# Editing a helical minibinder against an Enterobacteriaceae orphan protein

How do you get a small helical protein to hold a surface that water already solvates well? This site on an orphan protein from Enterobacteriaceae mixes acidic, basic, polar and aromatic side chains across strands and loops, and a binder has to compensate for the water it displaces from them.

Target sequence: MFIVTALMITAPAVAKTPTNNLWDFIVYIKAATRHLTIDTVAQFPLSLTLDNQNEYVNFYQSNAVLLDDGSQIDDIDVRLRRIPKEQSAFISFSLKGQCVTLAQVRQHYSPLKITDTPRGHSVYEVTSYTAMLNDDQDVSFSFAEINPKCLSGVVIDHRE

Starting minibinder, 86 residues: MTEEEKIKLKENLDELIGLLKRLVKKQAPKKIRKEIIAVLDELESENYSKEILKKLKNVIKKAFPYMNESDKKKIKKLYKEVEKLL

Predicted complex (target, then binder):
Amino acid sequence: MFIVTALMITAPAVAKTPTNNLWDFIVYIKAATRHLTIDTVAQFPLSLTLDNQNEYVNFYQSNAVLLDDGSQIDDIDVRLRRIPKEQSAFISFSLKGQCVTLAQVRQHYSPLKITDTPRGHSVYEVTSYTAMLNDDQDVSFSFAEINPKCLSGVVIDHRE
Amino acid sequence: MTEEEKIKLKENLDELIGLLKRLVKKQAPKKIRKEIIAVLDELESENYSKEILKKLKNVIKKAFPYMNESDKKKIKKLYKEVEKLL
């Protein structure tokens, strides 16, 4: 019997996002969010689905992305402000499937500043490290108390 | 208020403060973020009056448009726990 299941597999028509590893993914998504606004959502490399909106903010989500190194990008949350429209983009996601350490983060992003710390109330509270980059965006890396050795989330946002 | 209630109030307020700061990051306009921070700074001085609770409720309402529904649910739950203790 000829294996016909290969004919049922279609390439995703929309996904042009780099899938090699987390660091290439962050670089690409950070660049794509720099000028992302409500008016340019269709050009974003991830397929964004409007989840909710009000007069101030549109809230979008996207499907999980499996990277070639086994990492899974999940819980993709994109928020776009209406005013000011420029520099309005916020994106966050969680990381699953692989343990990325703080040392690995420091190898790719330095210097780091601690921008959030646990208050001692929940194992789901995070320590957040923000990269001090020479552009108009911040990249923040969060480590939860429940699994403090492994990166749990990333935020890309505009600096004020 | 008992010592146990004071400890629980402090814990609930600390969690609420932390969530508000994280949930409204740069999504909210700069003016609104400054108003939120000012009220949160007053709460950290531990002067828990009914006047400060009214200010807290007001800034939470101003922050709601910049939260998704899951975030709103968390904040509402924590505020109710704080309100019960005061």

Nothing here is measured: every structure and outcome is a computed prediction. Each round edits the best design so far, called the parent sequence.

## Round 1: Q27H/P65A

Binder loop residues Gln27 and Pro65 become histidine and alanine. Neither has assignable contacts, because the starting design has no reliable placement on the target. Predicted binding goes down relative to the parent sequence, so both edits are dropped. The variant cannot be placed reliably either, and the two effects cannot be separated.

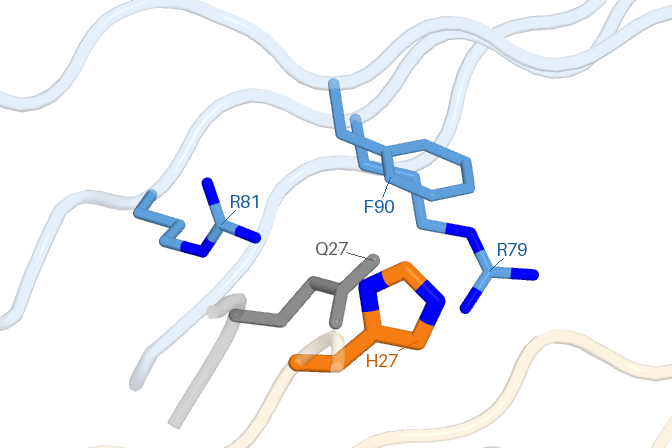
Q27H near target Arg79, Arg81 and Phe90, with the old side chain gray, the new one orange and target residues blue. These views use one predicted model apiece and draw its polar contacts as dashes; the description keeps to bonds found in a majority of the models.

## Round 2: G18F/Q27G

Binder Gly18 in helix 1 becomes phenylalanine and Gln27 becomes glycine, again with no earlier contacts to go on. If these edits are applied, binding is predicted to rise sharply, and both are carried forward.

Phe18 rests against target Ser122, Tyr124 and Glu125, while the Gly27 backbone hydrogen-bonds to target Arg81. The ring plausibly supplies packing surface, and glycine may let the loop bend toward the arginine, but neither edit can take the credit alone.

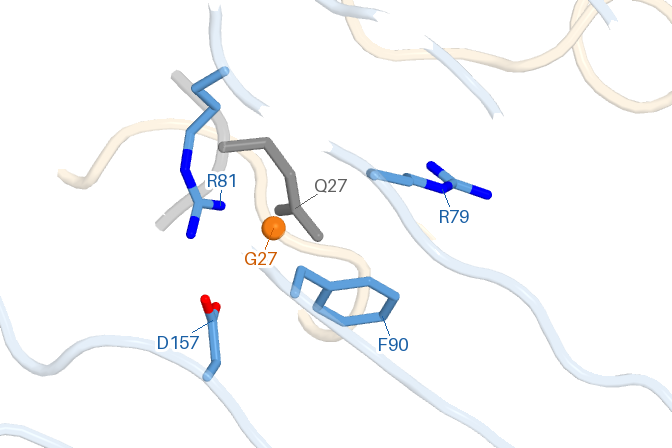
Q27G with target Arg79, Arg81, Phe90 and Asp157.

## Round 3: F64I

Binder Phe64, in helix 3 and without persistent target contact, becomes isoleucine. The predicted effect, judged against the parent sequence, is a large reduction in binding, so Phe64 stays. The binder no longer docks convincingly. Perhaps the ring supports the fold in a way that a smaller, β-branched side chain cannot.

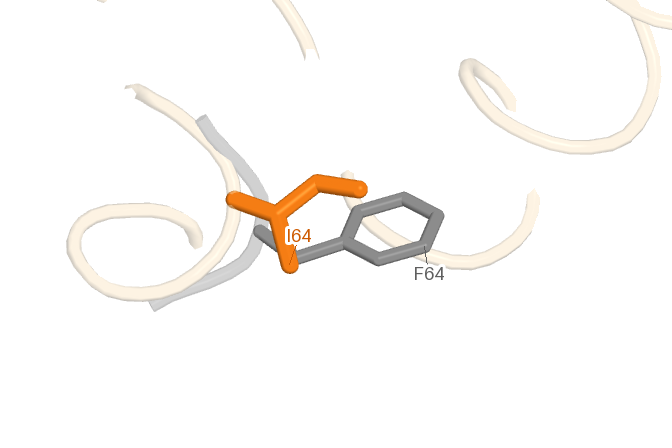
F64I, with no target residue close enough to draw.

## Round 4: L13F

Binder Leu13 in helix 1, which has no consistent target partner, becomes phenylalanine. Of the two designs, the better predicted binder is the parent sequence, which stands. Phe13 finds no partner either, and binder Lys25 loses its packing against target Asp116. The added bulk may nudge helix 1.

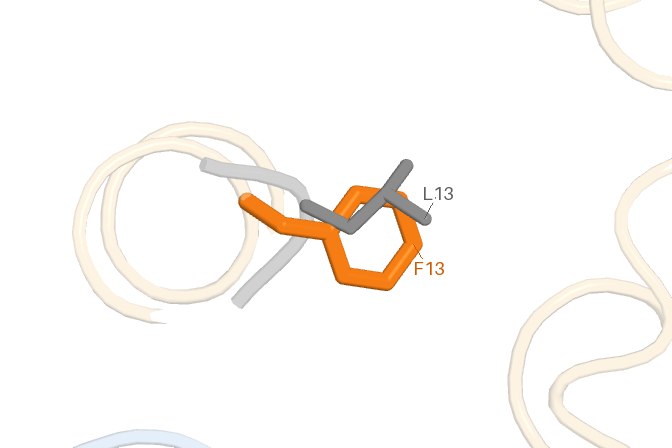
L13F, with no target residue within drawing range.

## Round 5: F18W

Binder Phe18, lying against target Ser122, Tyr124 and Glu125, becomes tryptophan. With F18W, the modelled association seems to deteriorate, and the edit is dropped.

Trp18 retains only Glu125. Binder Ile17 leaves target His121, and binder Lys21 loses its salt bridge to Asp116 and its hydrogen bond to the Thr117 backbone. The larger ring probably displaces helix 1, at a cost that a new bridge from binder Asp71 to target Arg79 does not cover.

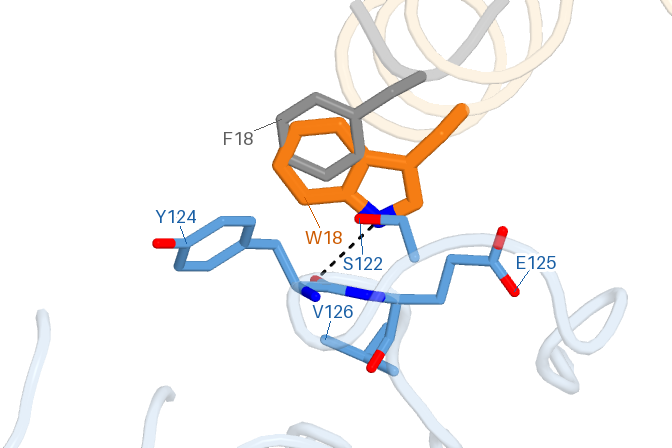
F18W with target Ser122, Tyr124, Glu125 and Val126.

## Round 6: K30R

Binder Lys30 in helix 2, whose backbone hydrogen-bonds to target Glu160, becomes arginine. Carrying K30R, the binder is severely impaired in predicted binding, so lysine stays. Arg30 keeps the charge and the backbone bond and also leans against Glu160, so the contacts do not explain the loss.

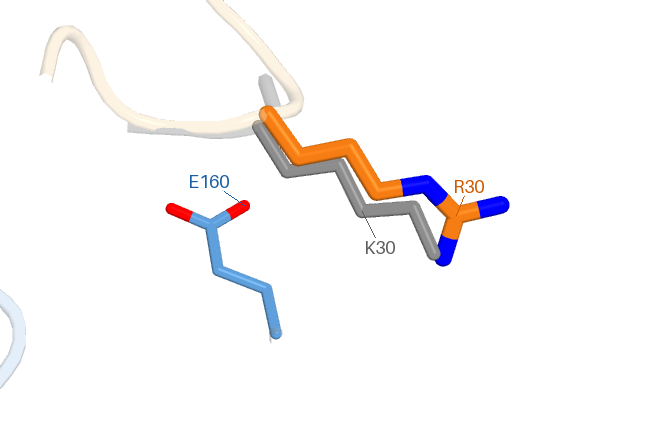
K30R with target Glu160.

## Round 7: K10M

Binder Lys10 in helix 1, which only grazes target His121, becomes methionine. Computed binding is far down on the parent sequence, which is retained.

Met10 settles against His121, but the binder shifts: Ile17 loses His121, and Phe18 loses Ser122 and Tyr124. Binder Asp71 bridges to target Arg79, while binder Arg33 approaches the like-charged target Arg81. The local gain apparently costs more valuable packing elsewhere.

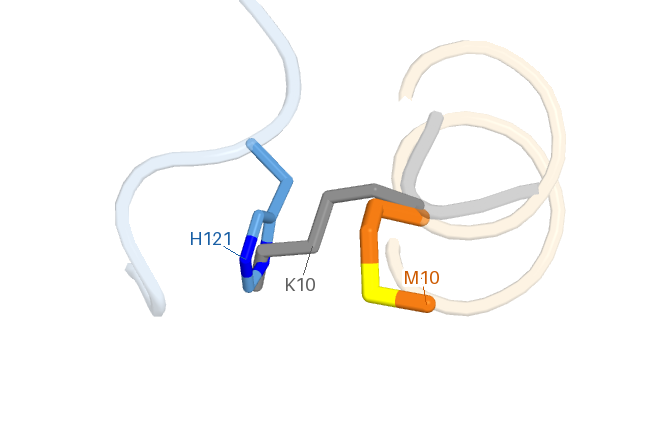
K10M with target His121, the old binder laid onto the new pose.

## Round 8: D14Q

Binder Asp14 in helix 1, which touches and hydrogen-bonds to target His121, becomes glutamine. If D14Q is applied, binding is expected to fall steeply, so Asp14 stays.

Gln14 makes no lasting target contact. Binder Ile17, Phe18 and Lys21 also lose packing with target His121, Tyr124 and Arg119, respectively. A short carboxylate may hold the histidine, and with it the alignment of helix 1, better than a longer, neutral amide.

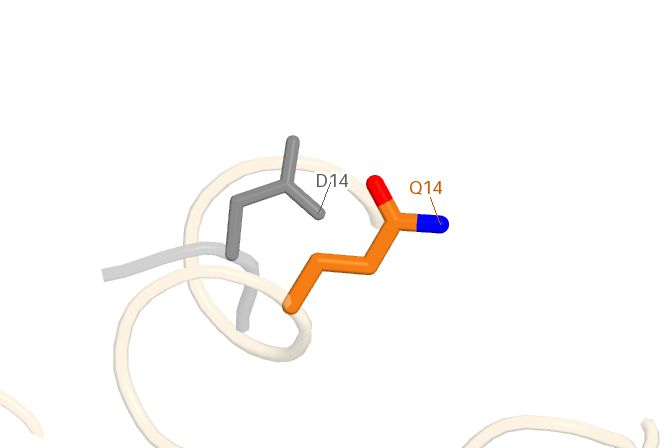
D14Q, the old binder laid onto the new pose, with no target residue near enough to draw.

## Round 9: E44D

Binder Glu44 in helix 2, salt-bridged to target Arg119 and hydrogen-bonded to His121, becomes aspartate. The predicted effect on binding is an improvement, and E44D joins the parent sequence.

Asp44 keeps both interactions, and binder Leu40 now lies against Arg119. Removing a methylene may draw helix 2 closer while preserving the charge pairing.

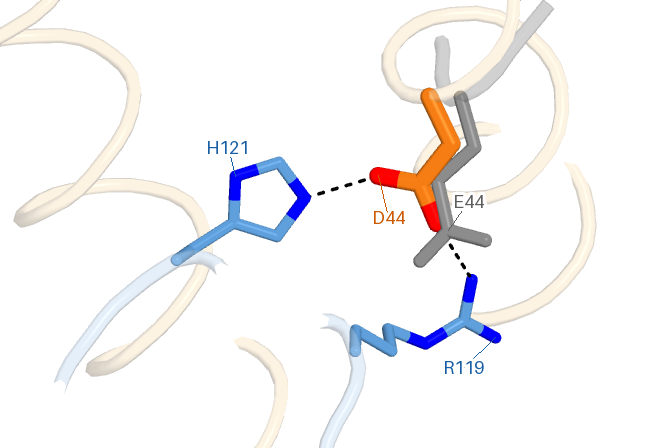
E44D with target Arg119 and His121.

## Round 10: L40F

Binder Leu40, resting against target Arg119, becomes phenylalanine. Between this variant and the parent sequence, the parent is by far the better predicted binder, so leucine stays.

Phe40 only brushes Arg119, and binder Lys21 loses its packing there, although binder Asp71 gains a salt bridge to target Arg79. The rigid ring probably fits alongside the arginine less well than leucine.

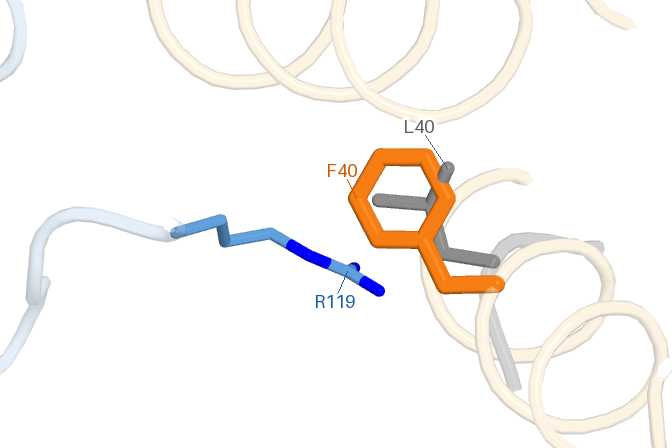
L40F with target Arg119, the old binder laid onto the new pose.

## Round 11: F18H

Binder Phe18, still spanning target Ser122, Tyr124 and Glu125, becomes histidine. With F18H, the computed association seems to weaken, and phenylalanine is kept.

His18 reaches Ser122 and Tyr124 but misses Glu125. Target Arg119 gains packing from binder Asp44 but also has the positive charge of binder Lys21 close by. Since tryptophan and histidine each cover only part of the patch, phenylalanine appears to have the best-matched shape of those tried.

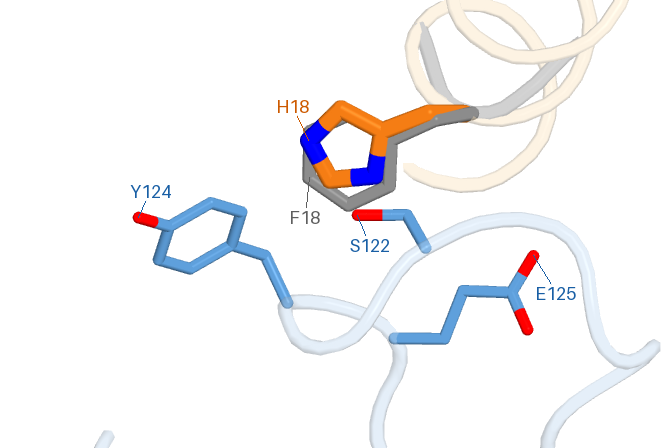
F18H with target Ser122, Tyr124 and Glu125.

## Round 12: K30M

Binder Lys30, now lying against target Glu160 as well as bonding to it through the backbone, becomes methionine. Carrying K30M, the binder is predicted to bind less well than the parent sequence, which stands.

Met30 preserves both contacts. Losing a positive charge near glutamate could matter, but arginine also fares poorly, so charge alone cannot explain the preference for lysine.

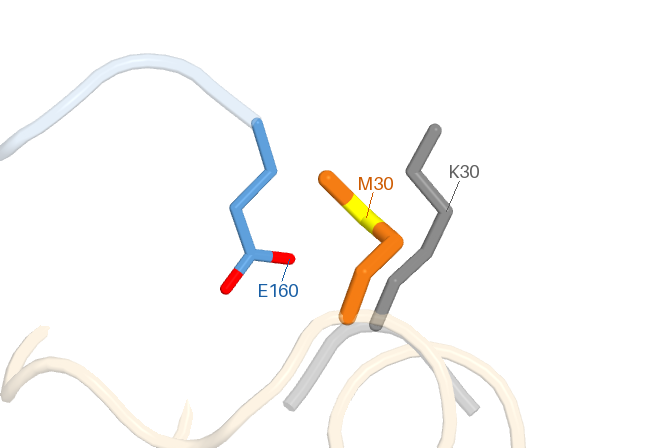
K30M with target Glu160.

## Round 13: I17S/K30Y

Binder Ile17, which sits against target His121, becomes serine, and Lys30, the partner of target Glu160, becomes tyrosine. Predicted binding drops far below that of the parent sequence, and neither edit is kept.

Ser17 has no stable target contact, and Tyr30 touches Glu160 without the backbone bond. Binder Asp14 loses its hydrogen bond to His121, and binder Lys25 loses its packing and salt bridge with Asp116. Binder Arg33 pairs with target Asp157 but nears the positive Arg81. Either edit, or both, could be responsible.

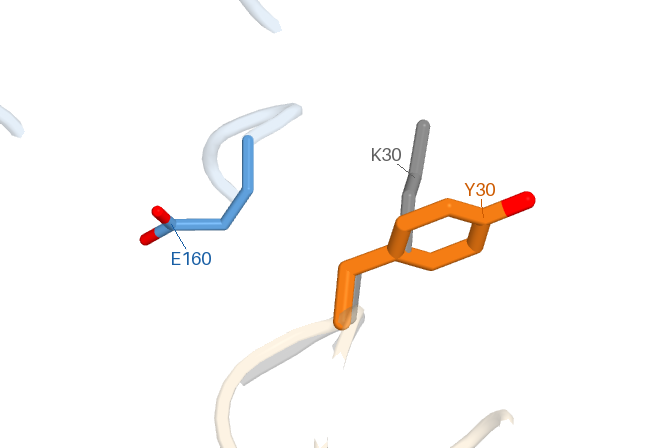
K30Y with target Glu160, the old binder laid onto the new pose.

## Round 14: S45K

Binder Ser45 in helix 2, with no regular target contact, becomes lysine. If S45K is applied, binding is predicted to go up, and the edit is carried forward.

Lys45 has no steady partner either, and binder Lys26 loses a salt bridge to target Asp77, so the contacts leave the gain unexplained. Lysine's greater helix propensity is one possibility.

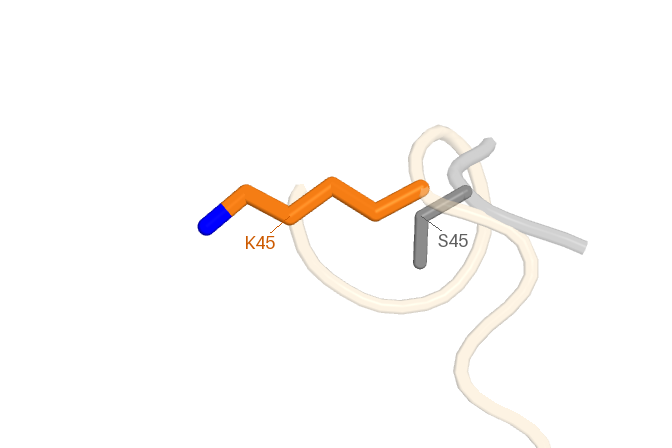
S45K, with no target residue close enough to show.

## Round 15: K25I

Binder Lys25 in helix 1, which touches target Asp116 and hydrogen-bonds to Ser128 and Ser142, becomes isoleucine. The predicted effect on binding is about neutral, and the parent sequence stays.

Ile25 keeps the Asp116 contact without the hydrogen bonds. Binder Lys26 gains a salt bridge to target Asp77 and a hydrogen bond to Ser92, which may compensate.

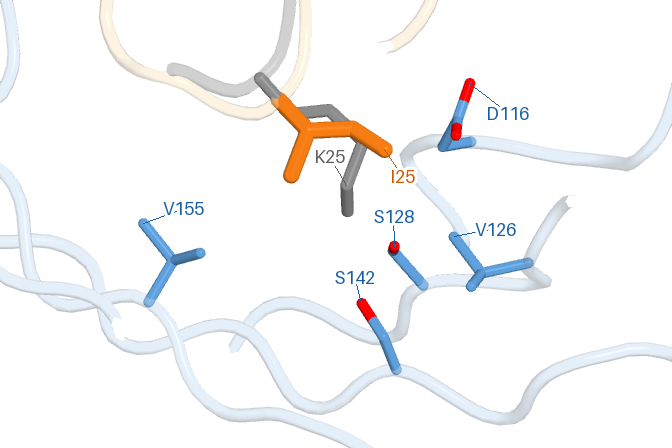
K25I with target Asp116, Val126, Ser128, Ser142 and Val155.

## What this target wants from a binder

The best design overall carries G18F/Q27G/E44D/S45K and is predicted to bind far better than the start, with a confidently modelled interface.

Final sequence: MTEEEKIKLKENLDELIFLLKRLVKKGAPKKIRKEIIAVLDELDKENYSKEILKKLKNVIKKAFPYMNESDKKKIKKLYKEVEKLL

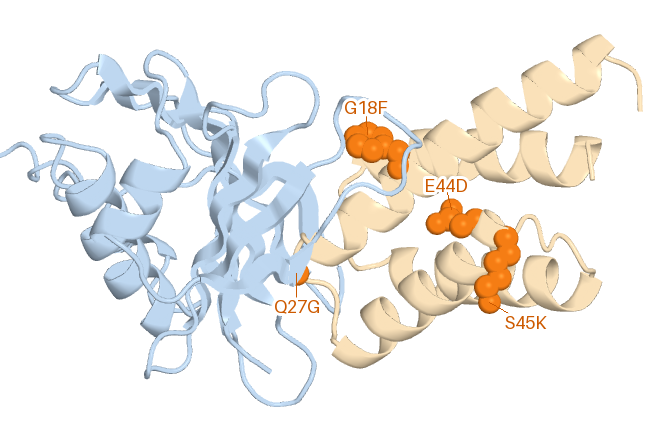
The final complex, with the target pale blue, the binder pale orange and side chains that differ from the start as orange spheres.

The predictions favor a close fit around the target stretch from Asp116 to Glu125. On binder helix 1, that means a short acid at 14 and probably a hydrophobic side chain at 17 for His121, a phenyl ring at 18, and Lys21 pairing with Asp116 and Glu125. On helix 2, Leu40, Asp41 and Asp44 offer target Arg119 aliphatic packing and negative charge.

Elsewhere, the backbones of binder Lys26 and Gly27 bond to target Arg79 and Arg81, and binder Lys30 and Arg33 engage Glu160. Binder Pro65, Tyr66, Asn68 and Glu69 cover the target region from Asn52 to Phe59, though none is tested alone. Position 25 tolerates isoleucine, while away from the interface the predictions prefer Leu13, Lys45 and Phe64.

The predictions disfavor bulkier rings at 18 and 40, histidine at 18, glutamine at 14, methionine at 10, and arginine or methionine at 30. Above all, they discourage gaining a new contact at the expense of the packing around target Arg119, His121 and Tyr124.